User: What surface does this minibinder cover on its target, a HutD-family protein from Alphaproteobacteria?

Target: MQIFRYADRSPMPWKNGQGTTTEIAAAPAGAGLEDFDWRLSIARMEADAPFSAFPGILRTLSVIEGSGLTLAVEGERPVTLDQDSAPHRFAADRPAEGRLLDGPVSNLNIMTRRTSCTHMMRRVRFQGELQVSVTGTLLVLCHTGGIGIGGASLGPLDCALIEDTEKAALHCSAASTVFLIDIFRD

Starting binder: MKKEEFIEKAEEISEKALEKGYSDIVANAFLNKIAPYIKKLIPDENAEKFLEEIEKVDDEEEFKKIIGE

Here is the predicted structure of the unmutated complex.
């Protein structure tokens, strides 16, 4: 199990100055934006902005902070997303833009290269114990509260990567919110 | 059905379960149930029928029975 701590991350500003992106984890190790198989990141949007296009990439986006945004993907109806919306899957290789509803937004993103793998993202609010099936790589991101897993503790925006097992047990003494991201290789 | 279509349909079913007021635990348990079928290159006919059956359910207790909760 690998742990990626919030305190160890450095946000990277966008060239246009309208936000930042913070990489949580990616594979293979040392991959850049042109050759990752999968990438988990948080984007902070300070203003309306276009989304970068990523050839051959499938993306799921969840709003984790702020009032939300309208996502307009070329060829699809615009969708309004807020912190209560389900994670939203879209083709990252089409032109897209985000329009903020009211003030800055942080959004969680999982991206996968269609030729290598795919993903599923879910948000779970719970207290007590949660059993999760592991069918490949599992990323566990604590959103609110605190999550115990494998003898480690995750605070807000800490992430665990779990592989080579069939189950994970999560526990929290106070009501907490977690994002569970499965990566399925072809 | 292709793997991506299967995943999208499973995610849609989970989202609708939450909209119907089912707990996050029940929606998570459903996704745990379907995750092993995603390992396959093409989901089998039984997995597709399972999604079709559970999509029609409008009662949380019946939903839980079908997924083995």

Model: Its first two helices cover mostly β-strands, where hydrophobic M120 and F184 of the target lie among arginines and exposed backbone. All effects on binding are estimated from modeled structures, and none has been tested experimentally. Each step edits the baseline, the best binder so far.

User: What does L31→N do in helix 2?

Model: It is predicted to bind more weakly. Leucine lies against target M120 and R122, whereas asparagine keeps only R122, probably being too polar for the methionine.

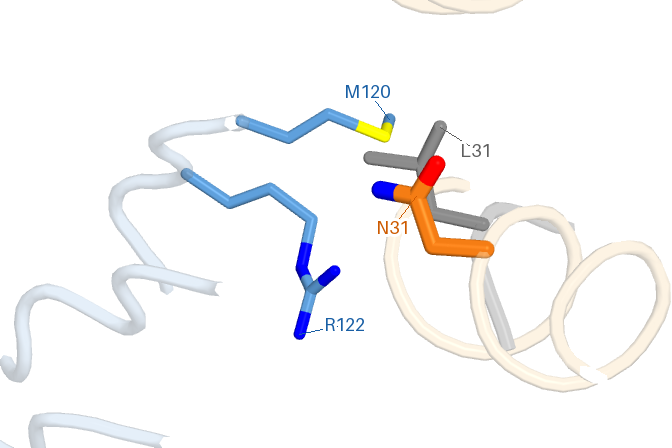
L31→N beside target M120 and R122, with the old side chain gray, the new one orange and target residues blue. Dashes in these pictures mark polar contacts in a single prediction; the description keeps to bonds found in a majority of the models.

User: And D24→Q, in the same helix?

Model: Computed binding goes down. Glutamine keeps the hydrogen bond to target R125's backbone but loses the salt bridge, suggesting that the charge matters.

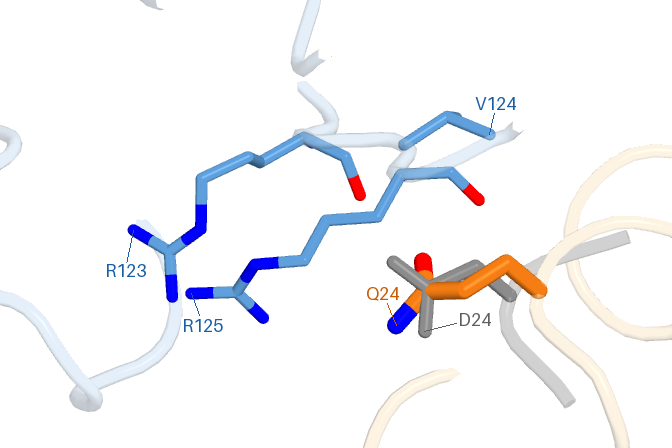
D24→Q near target V124 and R125.

User: How about E4→F in helix 1, with L31→Q and N32→Q?

Model: The trio is predicted to bind worse. Position 4 gives up its salt bridge to target R89, and position 32 its hydrogen bonds to target R122 and Q131. Q31 retains leucine's partners, but no edit can be singled out.

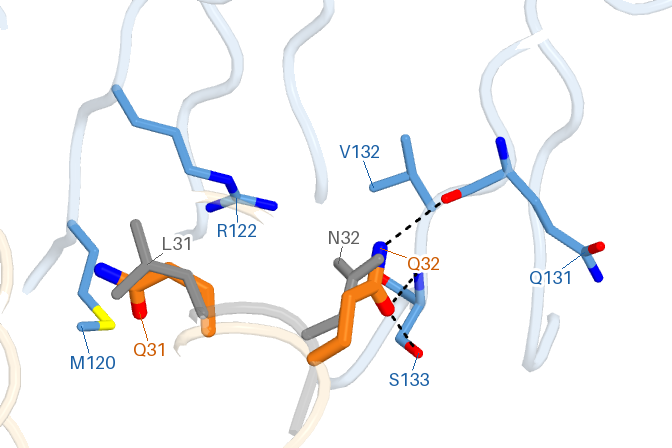
L31→Q and N32→Q with target M120, R122 and Q131 to S133.

User: What about K3→Y, early in helix 1?

Model: This is expected to be a far weaker binder. Lysine forms a salt bridge with target D186, which tyrosine cannot do, but the variant's placement is too uncertain to establish the cause.

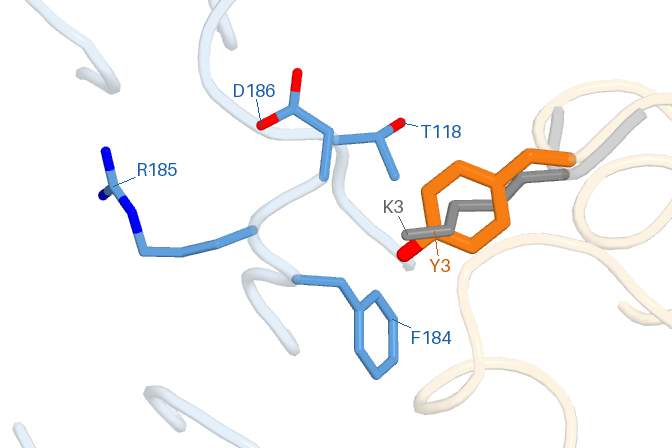
K3→Y near target T118, F184 and D186.

User: And N32→K?

Model: Computed binding drops sharply. Asparagine hydrogen-bonds to target R122 and the backbone of Q131 and S133. Lysine only grazes the surface and the binder shifts, so a short amide seems to suit this strand.

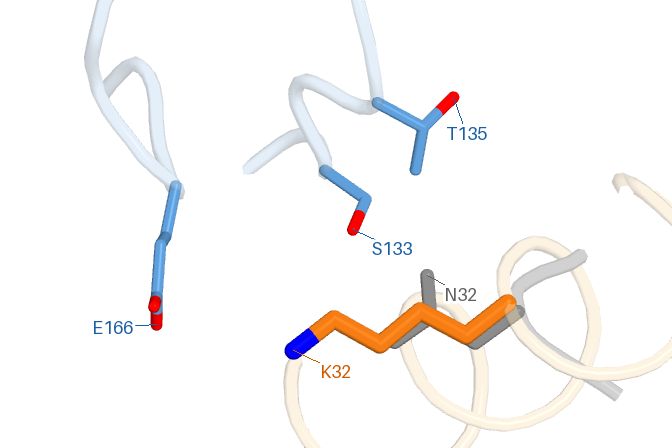
N32→K near target S133, T135 and E166, with the old binder overlaid on the new pose.

User: What happens with L31→M?

Model: Predicted binding stays about the same, so leucine remains. Methionine also touches target M120 and R122, consistent with a hydrophobic preference here.

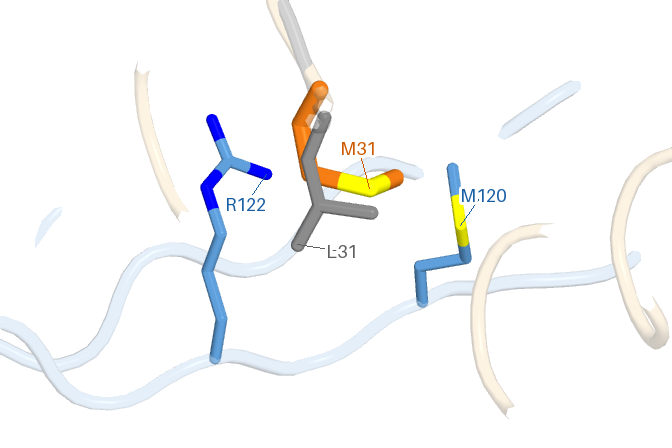
L31→M beside target M120 and R122.

User: How do D24→N, I25→Q and N46→D fare together?

Model: They are computed to be unfavorable. N24 loses both the salt bridge and the backbone hydrogen bond to target R125, a plausible contributor. Q25 meets target Q131, while position 46, in helix 3, makes no lasting contact either way.

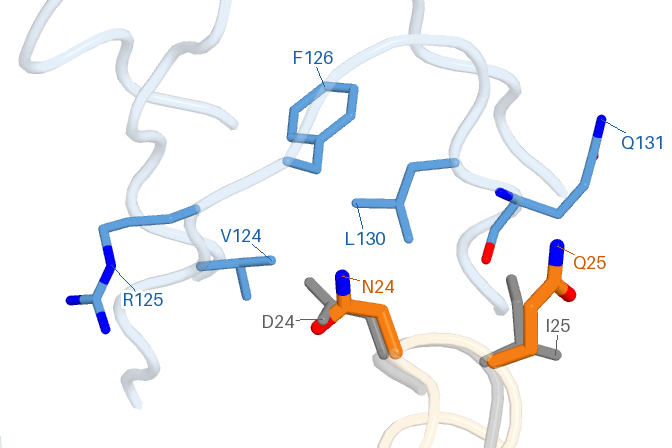
D24→N and I25→Q near target V124, R125 and Q131, with the old binder overlaid on the new pose.

User: And I38→L, late in helix 2?

Model: It is predicted to bind more tightly and becomes the baseline. Leucine keeps target M120 and F184 and adds T135, while binder K3 and I7 also reach F184. Its different branching may fit this patch better, though binder N32 loses a hydrogen bond to target R122.

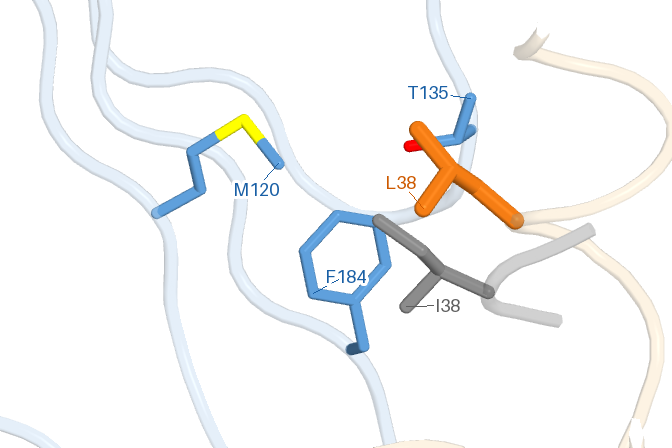
I38→L among target M120, T135 and F184.

User: What does N28→Y do, midway along that helix?

Model: It is predicted to bind far worse. The ring rests against target R122, V124, V132 and L180, but asparagine's hydrogen bonds to R122 and the Q131 backbone disappear. Added packing apparently cannot replace them.

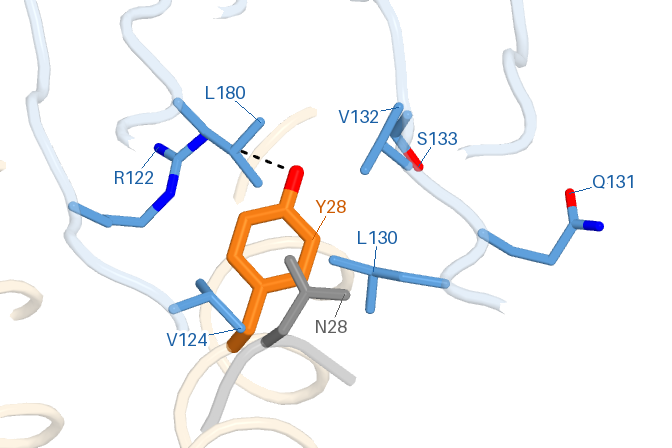
N28→Y among target R122, V124, Q131 and L180.

User: What about E8→A, I25→M and K39→E?

Model: Computed binding falls steeply, and the binder cannot be placed reliably. In the baseline, E8 touches target R89, and loop residue K39 pairs with target E166. Reversing that charge could cause repulsion, though its share is unknown.

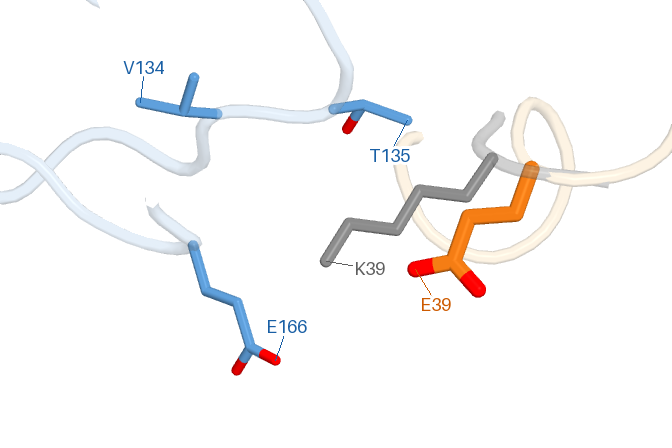
K39→E near target T135 and E166.

User: And E11→R, L38→S and L41→W?

Model: A much weaker binder is expected, with no dependable geometry. Arginine could repel target R89, E11's salt-bridge partner, and serine offers little to target M120 and F184. Tryptophan adds bulk where L41 brushes target D186. Any of these might contribute.

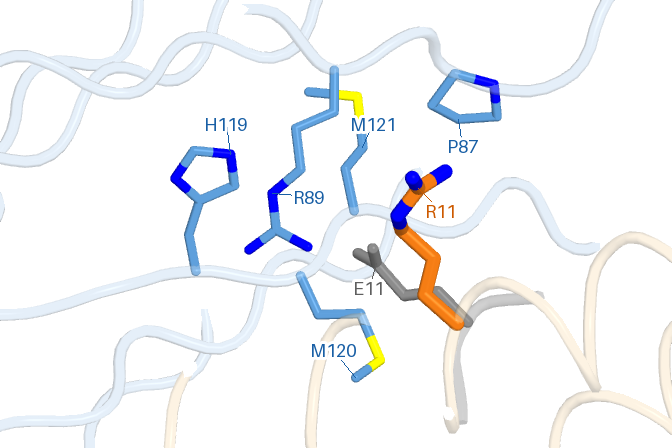
E11→R near target R89 and M120.

User: What comes of A35→K with E60→L?

Model: Computed binding goes up, and both edits join the baseline. Alanine hardly reaches the target from helix 2. Lysine lies along target M120 and F184, hydrogen-bonds with S133 and T135, and forms a salt bridge with D182, despite nearby R122's positive charge. Position 60, in helix 4, has no stable contact, so lysine is the likelier cause, though it is not tried alone.

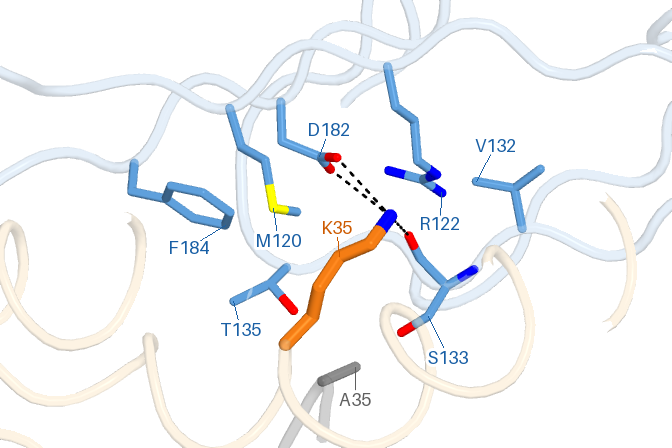
A35→K among target M120, R122, S133, D182 and F184.

User: And A29→E?

Model: Computed binding is essentially unchanged, and alanine stays. Glutamate merely skims target Q131 from a helix 2 position that otherwise makes no steady contact.

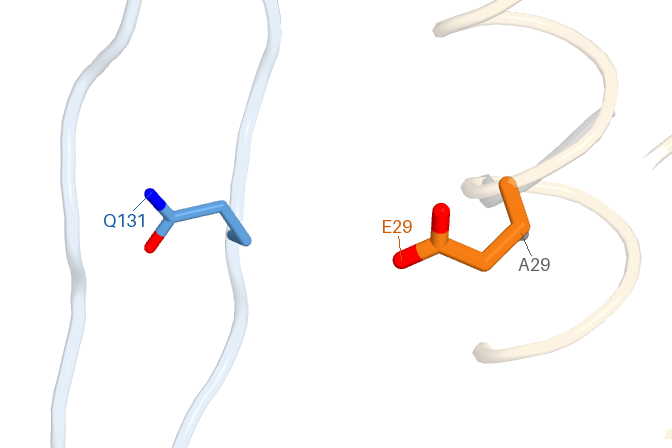
A29→E near target Q131.

User: How about K3→F, L38→M and K39→I?

Model: The set is predicted to bind more weakly. F3 and M38 touch target F184, and I39 keeps target T135. However, position 3 loses its hydrogen bond to target R185's backbone and binder K35 leaves F184, which may outweigh the added hydrophobic contact.

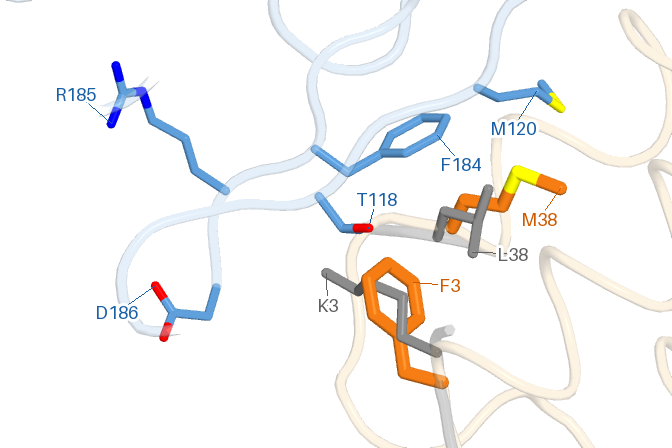
K3→F and L38→M near target M120, F184 and R185.

User: And K3→Q with L38→Q?

Model: This pair is computed to be unfavorable. Q3 keeps target T118 but loses the bond to R185. Q38 still meets target F184, though an amide is probably a poorer partner for the ring.

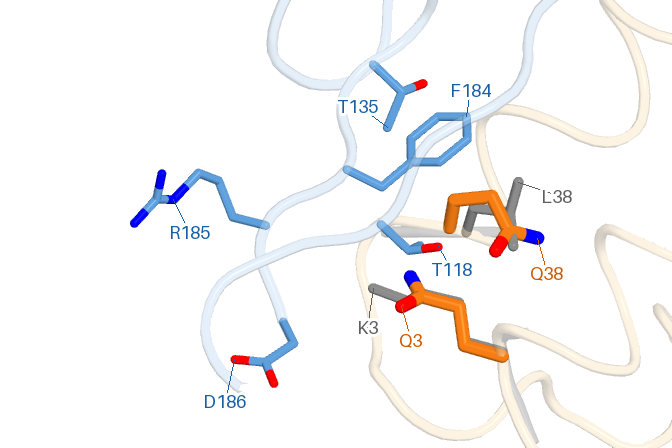
K3→Q and L38→Q near target T118, F184 and R185.

User: What do E11→Y and K39→R do?

Model: They are predicted to bind much worse. Tyrosine gains a hydrogen bond to target M121's backbone but forfeits the R89 salt bridge, while R39 keeps target T135. Binder K35 also loses target M120 and F184, so several losses may add up.

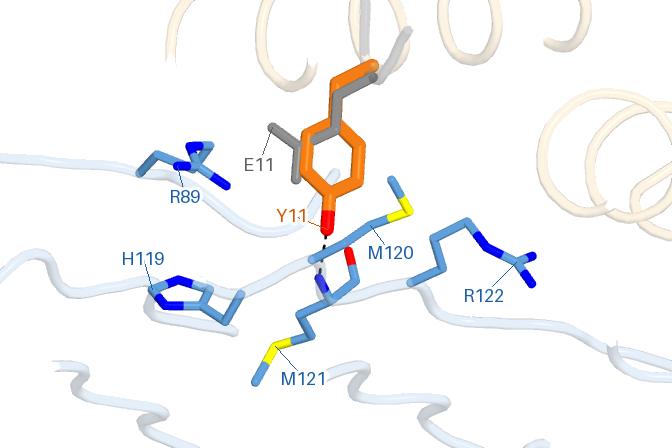
E11→Y near target R89, M120 and M121.

User: And L31→F, with L41→G and I42→N in the loop?

Model: A stronger binder is expected, and all three enter the baseline. Phenylalanine meets target M120 and R122 as leucine does, perhaps more fully, and binder N32 gains a hydrogen bond to target S133. G41 gives up target D186, and position 42 stays off the interface. The contacts do not reveal which edit helps.

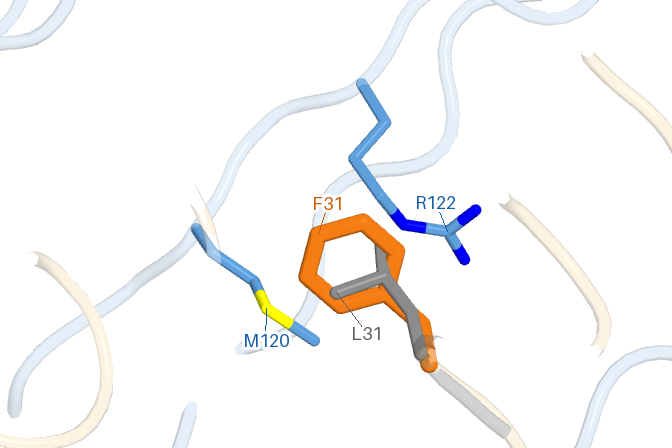
L31→F beside target M120 and R122.

User: What about E4→K, N32→D and K35→N?

Model: Computed binding declines. K4 brings positive charge near target R114, and D32 loses the hydrogen bond to target Q131's backbone. N35 adds hydrogen bonds to target T135 but loses the D182 salt bridge and the packing against M120 and F184. Each may play a part.

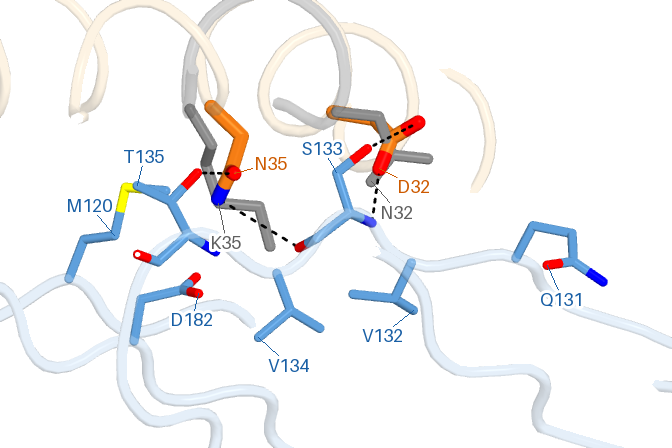
N32→D and K35→N near target Q131, S133, T135 and D182.

User: Which design is best overall?

Model: The one carrying L31→F, A35→K, I38→L, L41→G, I42→N and E60→L. It is predicted to bind far more tightly than the start, with a confidently modeled interface.

Final binder: MKKEEFIEKAEEISEKALEKGYSDIVANAFFNKIKPYLKKGNPDENAEKFLEEIEKVDDLEEFKKIIGE

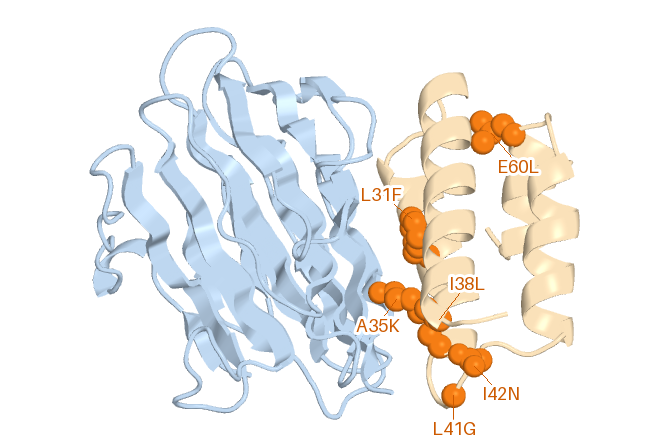
The final complex, with the target pale blue, the binder pale orange and the changed side chains as orange spheres.

User: What does this target want from a binder?

Model: The predictions favor hydrophobic cover over target M120 and F184, supplied by binder I7, L38 and a sizable nonpolar residue at 31. Along the neighboring strands they favor short polar side chains: D24 at target R125, and N28 and N32 bonding to the target backbone at Q131 and S133. They also appear to favor E11 opposite target R89 and K35 opposite target D182, though that evidence comes from combined edits, and lysine at 3 beside the target's C-terminus.

The predictions argue against tyrosine at 3 or 28, lysine at 32, removing the charge at 24, and polar residues at 31 or, less certainly, 38.